Q: What surface of the target does this binder cover?

A: The target is the addiction module toxin RelE from an unclassified Candidatus Micrarchaeota. The binder, a nanobody, covers a mostly helical patch and an adjoining strand and loop. All structures and binding effects here are computed, not measured.

Q: The target sequence is: MDSFEINFEPGWDKYFAKLDHPVQERILKKIMQLQSGIQSRHLKHGLSFFVEEIGGYRIAFKSDDTAKKRKVYFAGSHKDYEKWYKSQ

The starting binder is: QWQLVESGGGLVQAGGSLRLSCTASGFTSPILLMGWYRQTAGNEREWVAFIFRYGSPEYADSVKGRFTISRDNAKNTVYLQMNSLKPEDTAVYYCAALVSEGSLAEFYWGQGTPVTVSS

Here is the predicted structure of the unmutated complex.
């Protein structure tokens, strides 16, 4: 029974906050599902971020599988993800 | 001072029902979602159900079809209706809230309400 604690990096919501409420809820739903994944894997992108895709939207997070913690660094549109990633 | 106050726990026979409630008060920052976790002795807390500000519910696979989460915005309260209870549902149930603090979001926890399901 694997369960991950979800944390949020300060500034994670910069792009998230401007999305429509239904889109925000779709993204939050996916973020909370990160608690249940035993072997959730997506293509890594530089600096060891995992990226979850929801249609035209992206969540970037880091995972500490030993401590059972995942930290969300970005949530937003694919276009905004490209901007965010380039500034990392 | 913020509070999350749970109630509705107790002892019930297998196949029975319980309704948990959690009332949030004293939060000065937005609550993004509220929900329930549960914990058995010697194990980590596991999520059970969440409900978002605009009423979109989500459930762990182990409770889908048996549990229903709802909210009463006027009372700032969420409910967990637990039907068809099984002995494996025995746990301490914790109310949780994800609260936005400026650019930071954190989970806040109630003190827990025990649920025992006997066979």
């Amino acid at each position: 029974m694997d369960s991950f604690e979800i944390n949020f990096e300060p500034g994670w919501d910069k792009y998230f906050a401007k999305l429509d409420h239904p889109v925000q809820e779709r993204i939050l739903k996916k973020i909370m599902q990160l608690q249940s994944g035993i072997q959730s894997r997506h293509l890594k992108h530089g600096l060891s971020f995992f990226v979850e895709e929801i249609g035209g939207y992206r969540i970037a997070f880091k995972s500490d599988d030993t401590a059972k913690k995942r930290k969300v660094y970005f949530a937003g549109s694919h276009k905004d993800y490209e901007k965010w990633y380039k500034s990392q | 001072q913020w509070q999350l106050v749970e109630s509705g726990g107790g002892l019930v026979q297998a196949g029975g029902s319980l309704r948990l409630s959690c009332t949030a008060s004293g939060f000065t920052s937005p609550i993004l979602l509220m929900g329930w976790y549960r914990q058995t002795a010697g194990n980590e807390r596991e999520w059970v159900a969440f409900i978002f500000r605009y009423g979109s519910p989500e459930y762990a696979d182990s409770v889908k079809g048996r549990f229903t989460i709802s909210r009463d915005n006027a009372k700032n309260t969420v409910y967990l209706q637990m039907n068809s209870l099984k002995p494996e549902d025995t746990a301490v149930y914790y109310c949780a809230a994800l609260v936005s603090e400026g650019s930071l979001a954190e989970f806040y926890w109630g003190q827990g309400t025990p649920v025992t399901v006997s066979s």

How are residues identified?

A: Sequentially along each chain, not by an antibody scheme. Mutations are always in the binder, and each variant is compared with the parent, the best design so far.

Q: Binder E106, in CDR3, has no steady target contact. Is E to R at position 106 positive, negative or null for affinity?

A: Negative, most likely. No reliable pose emerges, so contacts cannot explain the cost of reversing this charge.

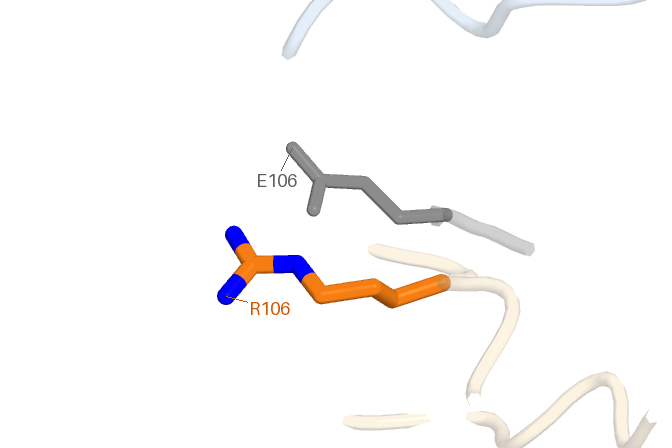
E to R at position 106, old side chain gray and new orange; target residues, blue in close-ups, are too distant to appear here. In every panel, a dashed line is a polar contact in that particular model; the text counts only contacts that most of the models share.

Q: In CDR2, Y54 packs against and hydrogen-bonds to target H21 and E25, the latter through backbone. Can Y to Q at position 54 out-bind the parent?

A: No, it is predicted to fall short. Its placement is uncertain, but glutamine plausibly cannot replace the ring's packing.

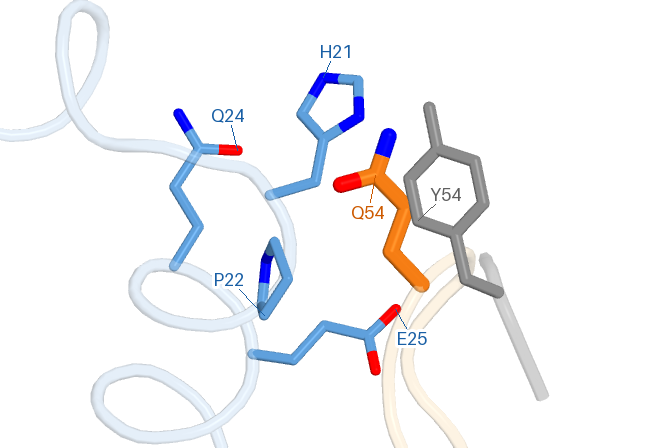
Y to Q at position 54, laid onto the parent's pose, with target H21 and E25.

Q: CDR2's F50 rests on target M32 and Q35. Does F to Q at position 50 make a better or worse binder?

A: A much worse one, by prediction. There is no dependable pose, though a polar amide probably suits the greasy methionine poorly.

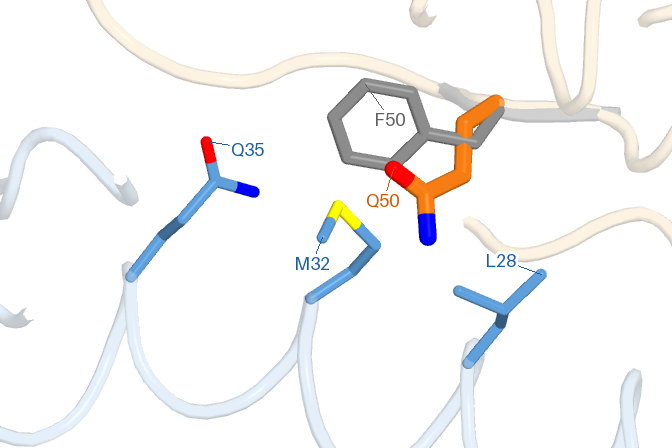
F to Q at position 50, laid onto the parent's pose, with target L28, M32 and Q35.

Q: CDR3's L104 lies against target P10. Say we change L to G at position 104. Gain, loss or no real change?

A: A predicted gain, and this becomes the parent. The glycine only grazes target W12 and D13, so the benefit may come from letting the loop bend differently.

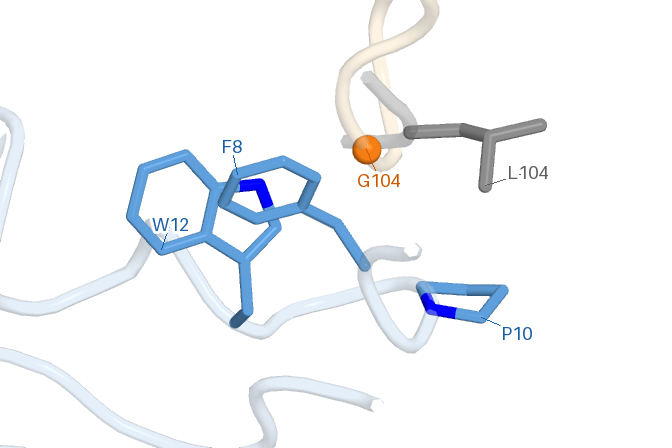
L to G at position 104, with target F8, P10 and W12.

Q: CDR2's E58 packs against target K29 and forms a salt bridge with it. Is E to D at position 58 likely to hurt?

A: No, it is expected to help, and it is carried forward. The shorter aspartate just brushes target Q33. The salt bridge goes, as does binder W47's packing against target Q35, so the contacts leave the gain unexplained.

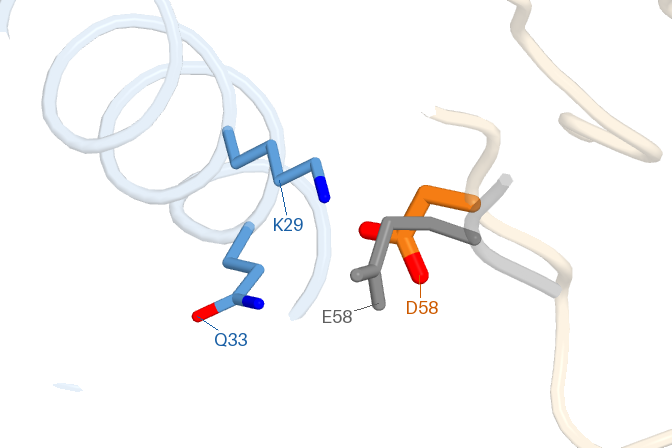
E to D at position 58, with target K29 and Q33.

Q: Rate these together: P to E at position 30, S to A at position 100 and F to L at position 107. Binder P30 has no steady contact, S100 skims target D13, and F107 presses on target M32.

A: Strongly negative, most likely. None of the new residues holds a contact, and binder S56 loses a hydrogen bond to target E25. Uncovering target M32 may matter, but no mutation is isolated.

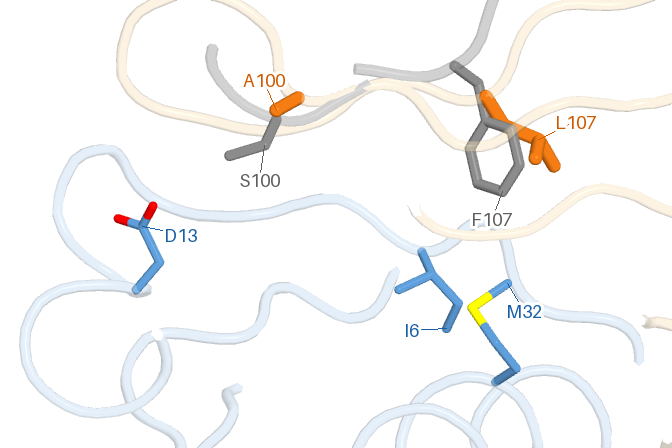
F to L at position 107 and S to A at position 100, with target I6, D13 and M32.

Q: Binder F52 sits on target E25, L28 and K29, S103 grazes target F8, E9 and P10, and F107 meets target M32. Can F to Y at position 52, S to F at position 103 and F to M at position 107 together out-bind the parent?

A: Yes, in the prediction, and all three enter the parent. Y52 keeps the same partners, F103 packs against target P10, and M107 only brushes target M32. Aromatic rings often sit well on proline, but this variant cannot assign credit.

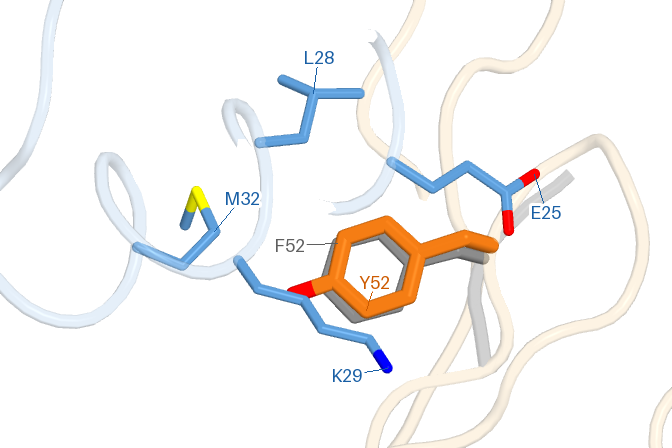
F to Y at position 52, with target E25, L28, K29 and M32.

Q: Given that light touch on target M32, does M to L at position 107 make a better or worse binder?

A: A worse one, as modelled. Leucine holds no steady contact, perhaps because it reaches less far than methionine or phenylalanine.

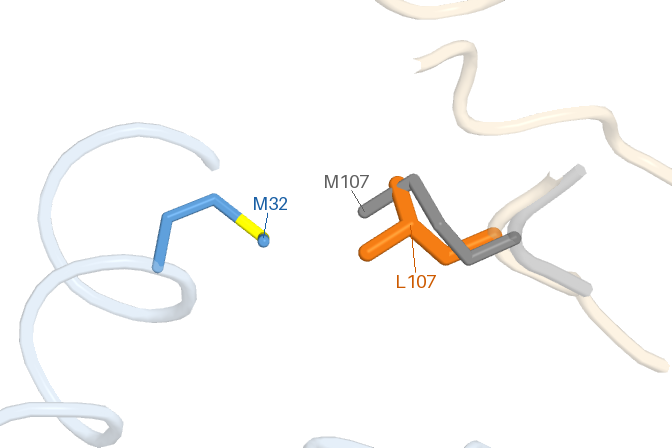
M to L at position 107, with target M32.

Q: Say we combine Y to G at position 52, F to S at position 103 and A to G at position 105. The tyrosine covers target E25, L28 and K29, the phenylalanine target P10, and the alanine target F8. Gain, loss or no real change?

A: A large predicted loss, with no trustworthy pose. Removing three packing groups at once probably leaves too little to seat the binder.

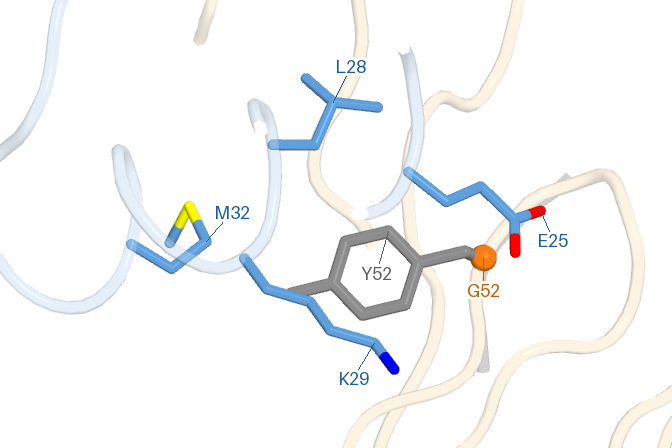
Y to G at position 52, with target E25, L28, K29 and M32.

Q: CDR1's L33 leans on target M32. Is L to A at position 33 likely to hurt?

A: Yes, it is predicted to hurt badly. Alanine makes no steady contact and is probably too short to bury the methionine.

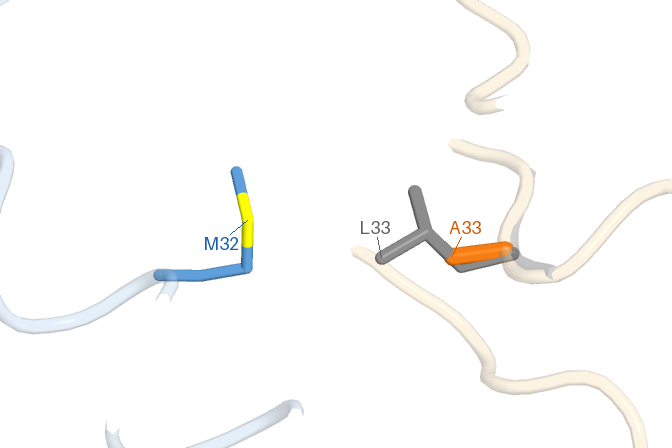
L to A at position 33, with target M32.

Q: Rate A to G at position 105, E to R at position 106 and M to L at position 107 together. Binder A105 rests on target F8, E106 has no steady partner, and M107 skims target M32.

A: Negative, most likely. G105 makes a backbone-to-backbone hydrogen bond with target F8, which R106 grazes, and L107 brushes target M32. Binder L32 gains packing against target W12, and binder S100 a hydrogen bond to target D13. These added contacts do not explain the decline.

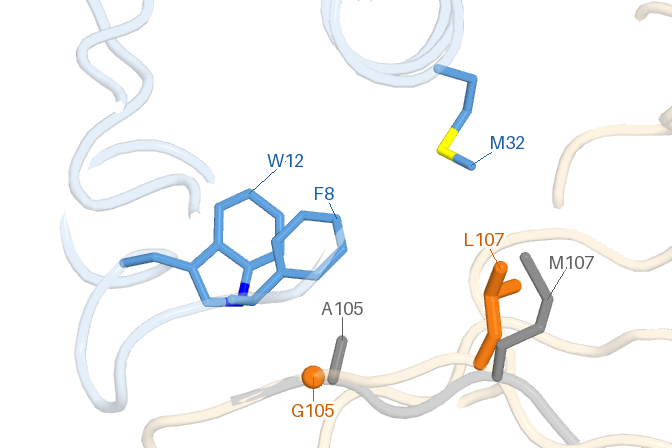
A to G at position 105 and M to L at position 107, with target F8, W12 and M32.

Q: Can A to G at position 105 alone, at that contact with target F8, out-bind the parent?

A: No, it is computed to fall far short. The same backbone bond and gains at binder L32 and S100 appear, and binder S56 bonds to target K29. They apparently cannot replace the methyl group, which may both fill space and steady the loop.

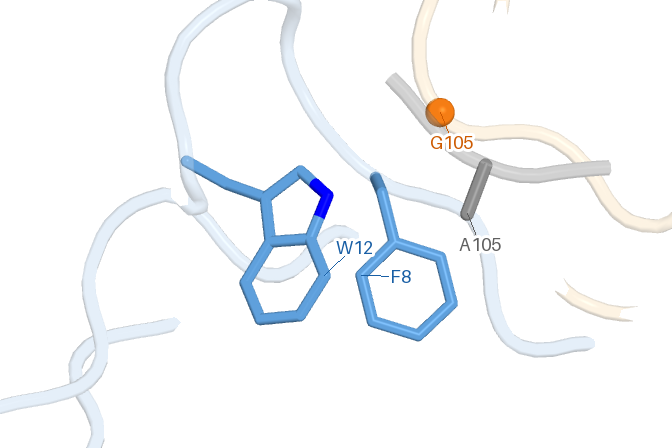
A to G at position 105, with target F8 and W12.

Q: Is the binder better or worse with S to A at position 100, A to G at position 105 and M to L at position 107? The old residues meet target D13, F8 and M32 respectively, only the alanine firmly.

A: Much worse, by prediction. A100 grazes target D13, L107 grazes target I6 and M32, and binder L32 packs against target W12. Binder G105 and G102 form backbone bonds with target F8 and G11. Binder E106 nears target E5, a possible repulsion, though losing the methyl at 105 could suffice.

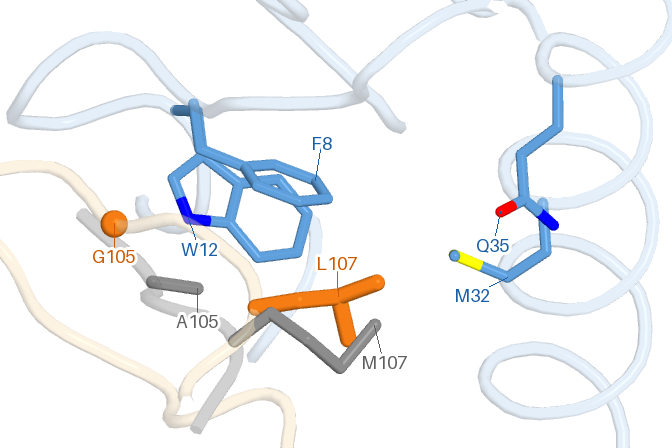
A to G at position 105 and M to L at position 107, with target F8, W12, M32 and Q35.

Q: Say we make S to A at position 100, A to G at position 105 and E to R at position 106. The serine skims target D13, the alanine rests on target F8, and the glutamate lacks a steady partner. Gain, loss or no real change?

A: A large modelled loss. A100 still skims target D13, G105 only brushes target F8 and W12, and R106 holds no contact. The glycine is again a likely contributor.

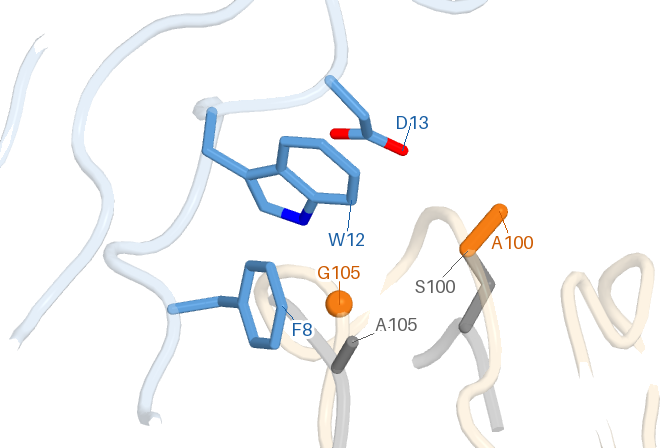
A to G at position 105 and S to A at position 100, with target F8, W12 and D13.

Q: Binder Y52 lies across target E25, L28 and K29. Is reverting Y to F at position 52 likely to hurt?

A: Yes, the predicted harm is large. Phenylalanine keeps all three partners, so the hydroxyl seems to matter in this parent, though the contacts do not show why.

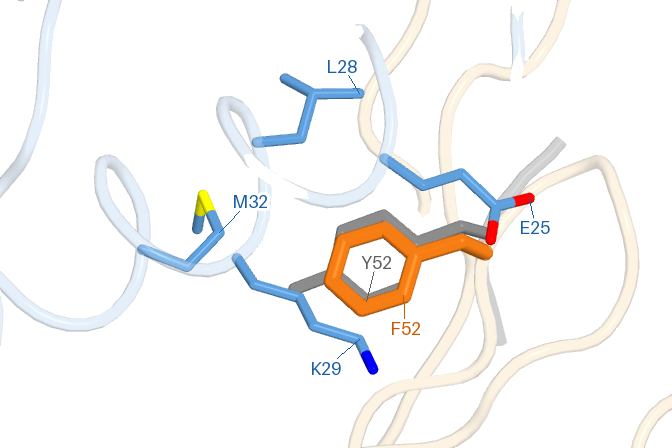
Y to F at position 52, with target E25, L28, K29 and M32.

Q: CDR2's S56 makes two hydrogen bonds to target E25, one through backbone. How does S to H at position 56 rate for affinity?

A: Negative, by prediction. Histidine only grazes target E25 and K29, and is probably too bulky to reproduce serine's bonds.

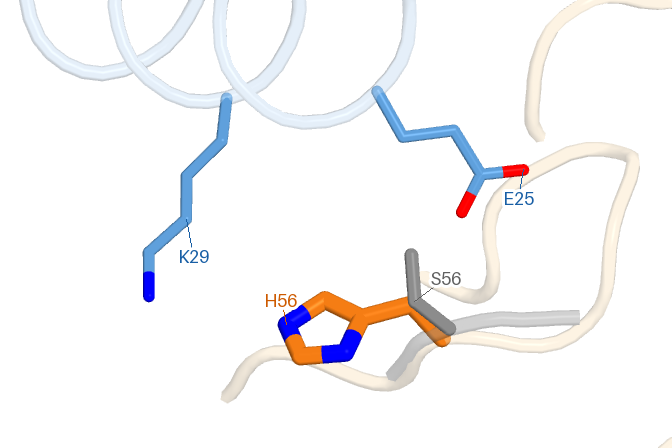
S to H at position 56, with target E25 and K29.

Q: Can Y to G at position 52, A to G at position 105 and M to L at position 107 together out-bind the parent? The tyrosine covers target E25, L28 and K29, the alanine meets target F8, and the methionine skims target M32.

A: No, the variant is predicted to fall far short and cannot be placed reliably. Lost packing at several sites is a plausible cause.

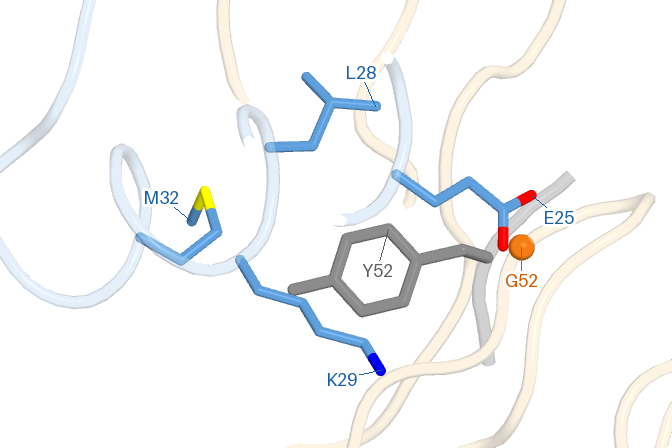
Y to G at position 52, with target E25, L28, K29 and M32.

Q: Does Y to G at position 52 alone, removing the ring over target E25, L28 and K29, make a better or worse binder?

A: A far worse one, as computed. Glycine merely brushes target E25. Binder L33 moves from target M32 to E25 and K29, and binder F50 picks up target K29. Binder Y37 loses its packing against target Q35, and binder S56 a hydrogen bond to target E25. The ring seems to keep the wider interface aligned.

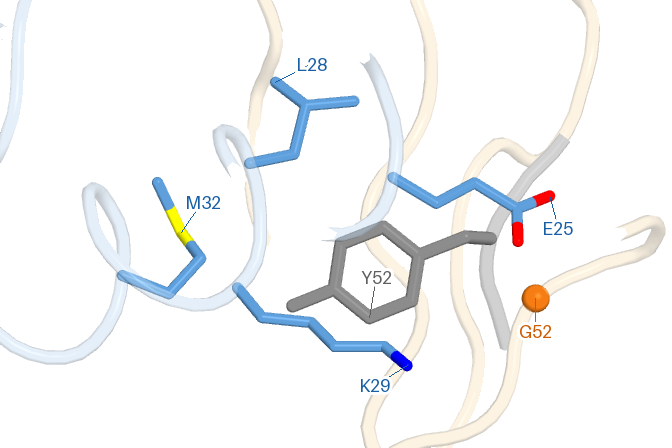
Y to G at position 52, with target E25, L28, K29 and M32.

Q: Binder Y54 packs against and hydrogen-bonds to target H21 and E25. Is Y to S at position 54 likely to hurt?

A: Yes, it is expected to hurt greatly. Serine keeps the backbone bond to target E25 and adds another hydrogen bond there, but loses target H21. Binder S56 trades a bond to target E25 for one to K29. As with glutamine, a polar group seems a poor substitute for the ring.

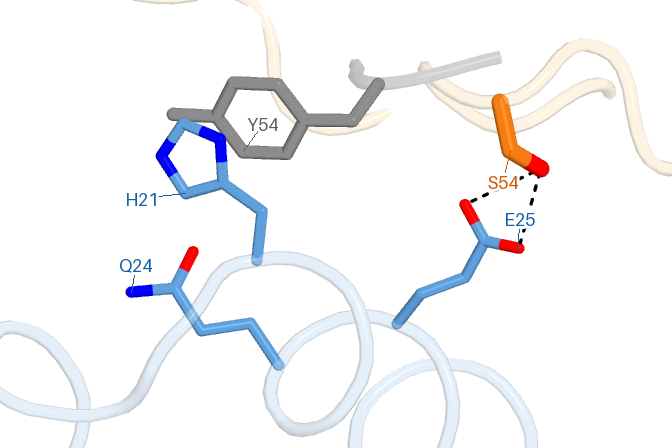
Y to S at position 54, with target H21, Q24 and E25.

Q: Which design comes out best?

A: The one with F to Y at position 52, E to D at position 58, S to F at position 103, L to G at position 104 and F to M at position 107. It is predicted to bind far better than the start, with a confidently modelled interface.

Its sequence is: QWQLVESGGGLVQAGGSLRLSCTASGFTSPILLMGWYRQTAGNEREWVAFIYRYGSPDYADSVKGRFTISRDNAKNTVYLQMNSLKPEDTAVYYCAALVSEGFGAEMYWGQGTPVTVSS

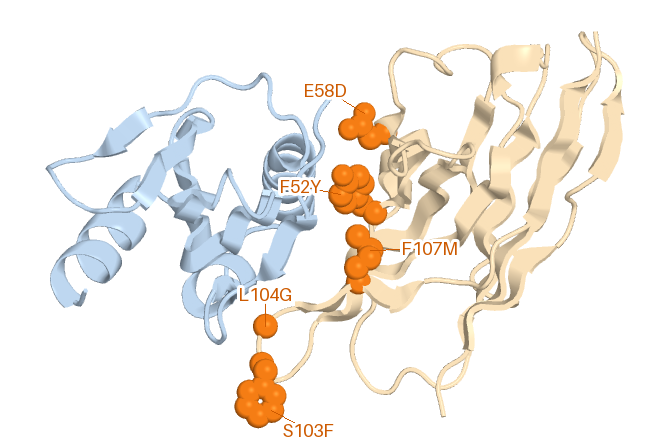
The whole final complex, target pale blue and binder pale orange, with side chains that differ from the start as orange spheres.

Q: What does this target want from a binder?

A: The predictions favor tyrosines at binder positions 52 and 54, covering target H21, E25, L28 and K29, with a small hydrogen-bonding serine at 56. Around target M32 they favor the binder's bulky, hydrophobic L33 and F50, while framework Y37 bonds to target Q35.

In CDR3, the favored design sets L98 and A105 against target F8 and F103 against target P10. Glycine at 104 and CDR2's aspartate at 58 are preferred despite making little contact.

The predictions argue against shrinking the side chains at binder positions 33, 50, 52, 54 or 105, even by a hydroxyl at 52 or a methyl at 105, and against histidine at 56, arginine at 106 or leucine at 107. In these variants, new hydrogen bonds do not make up for lost packing.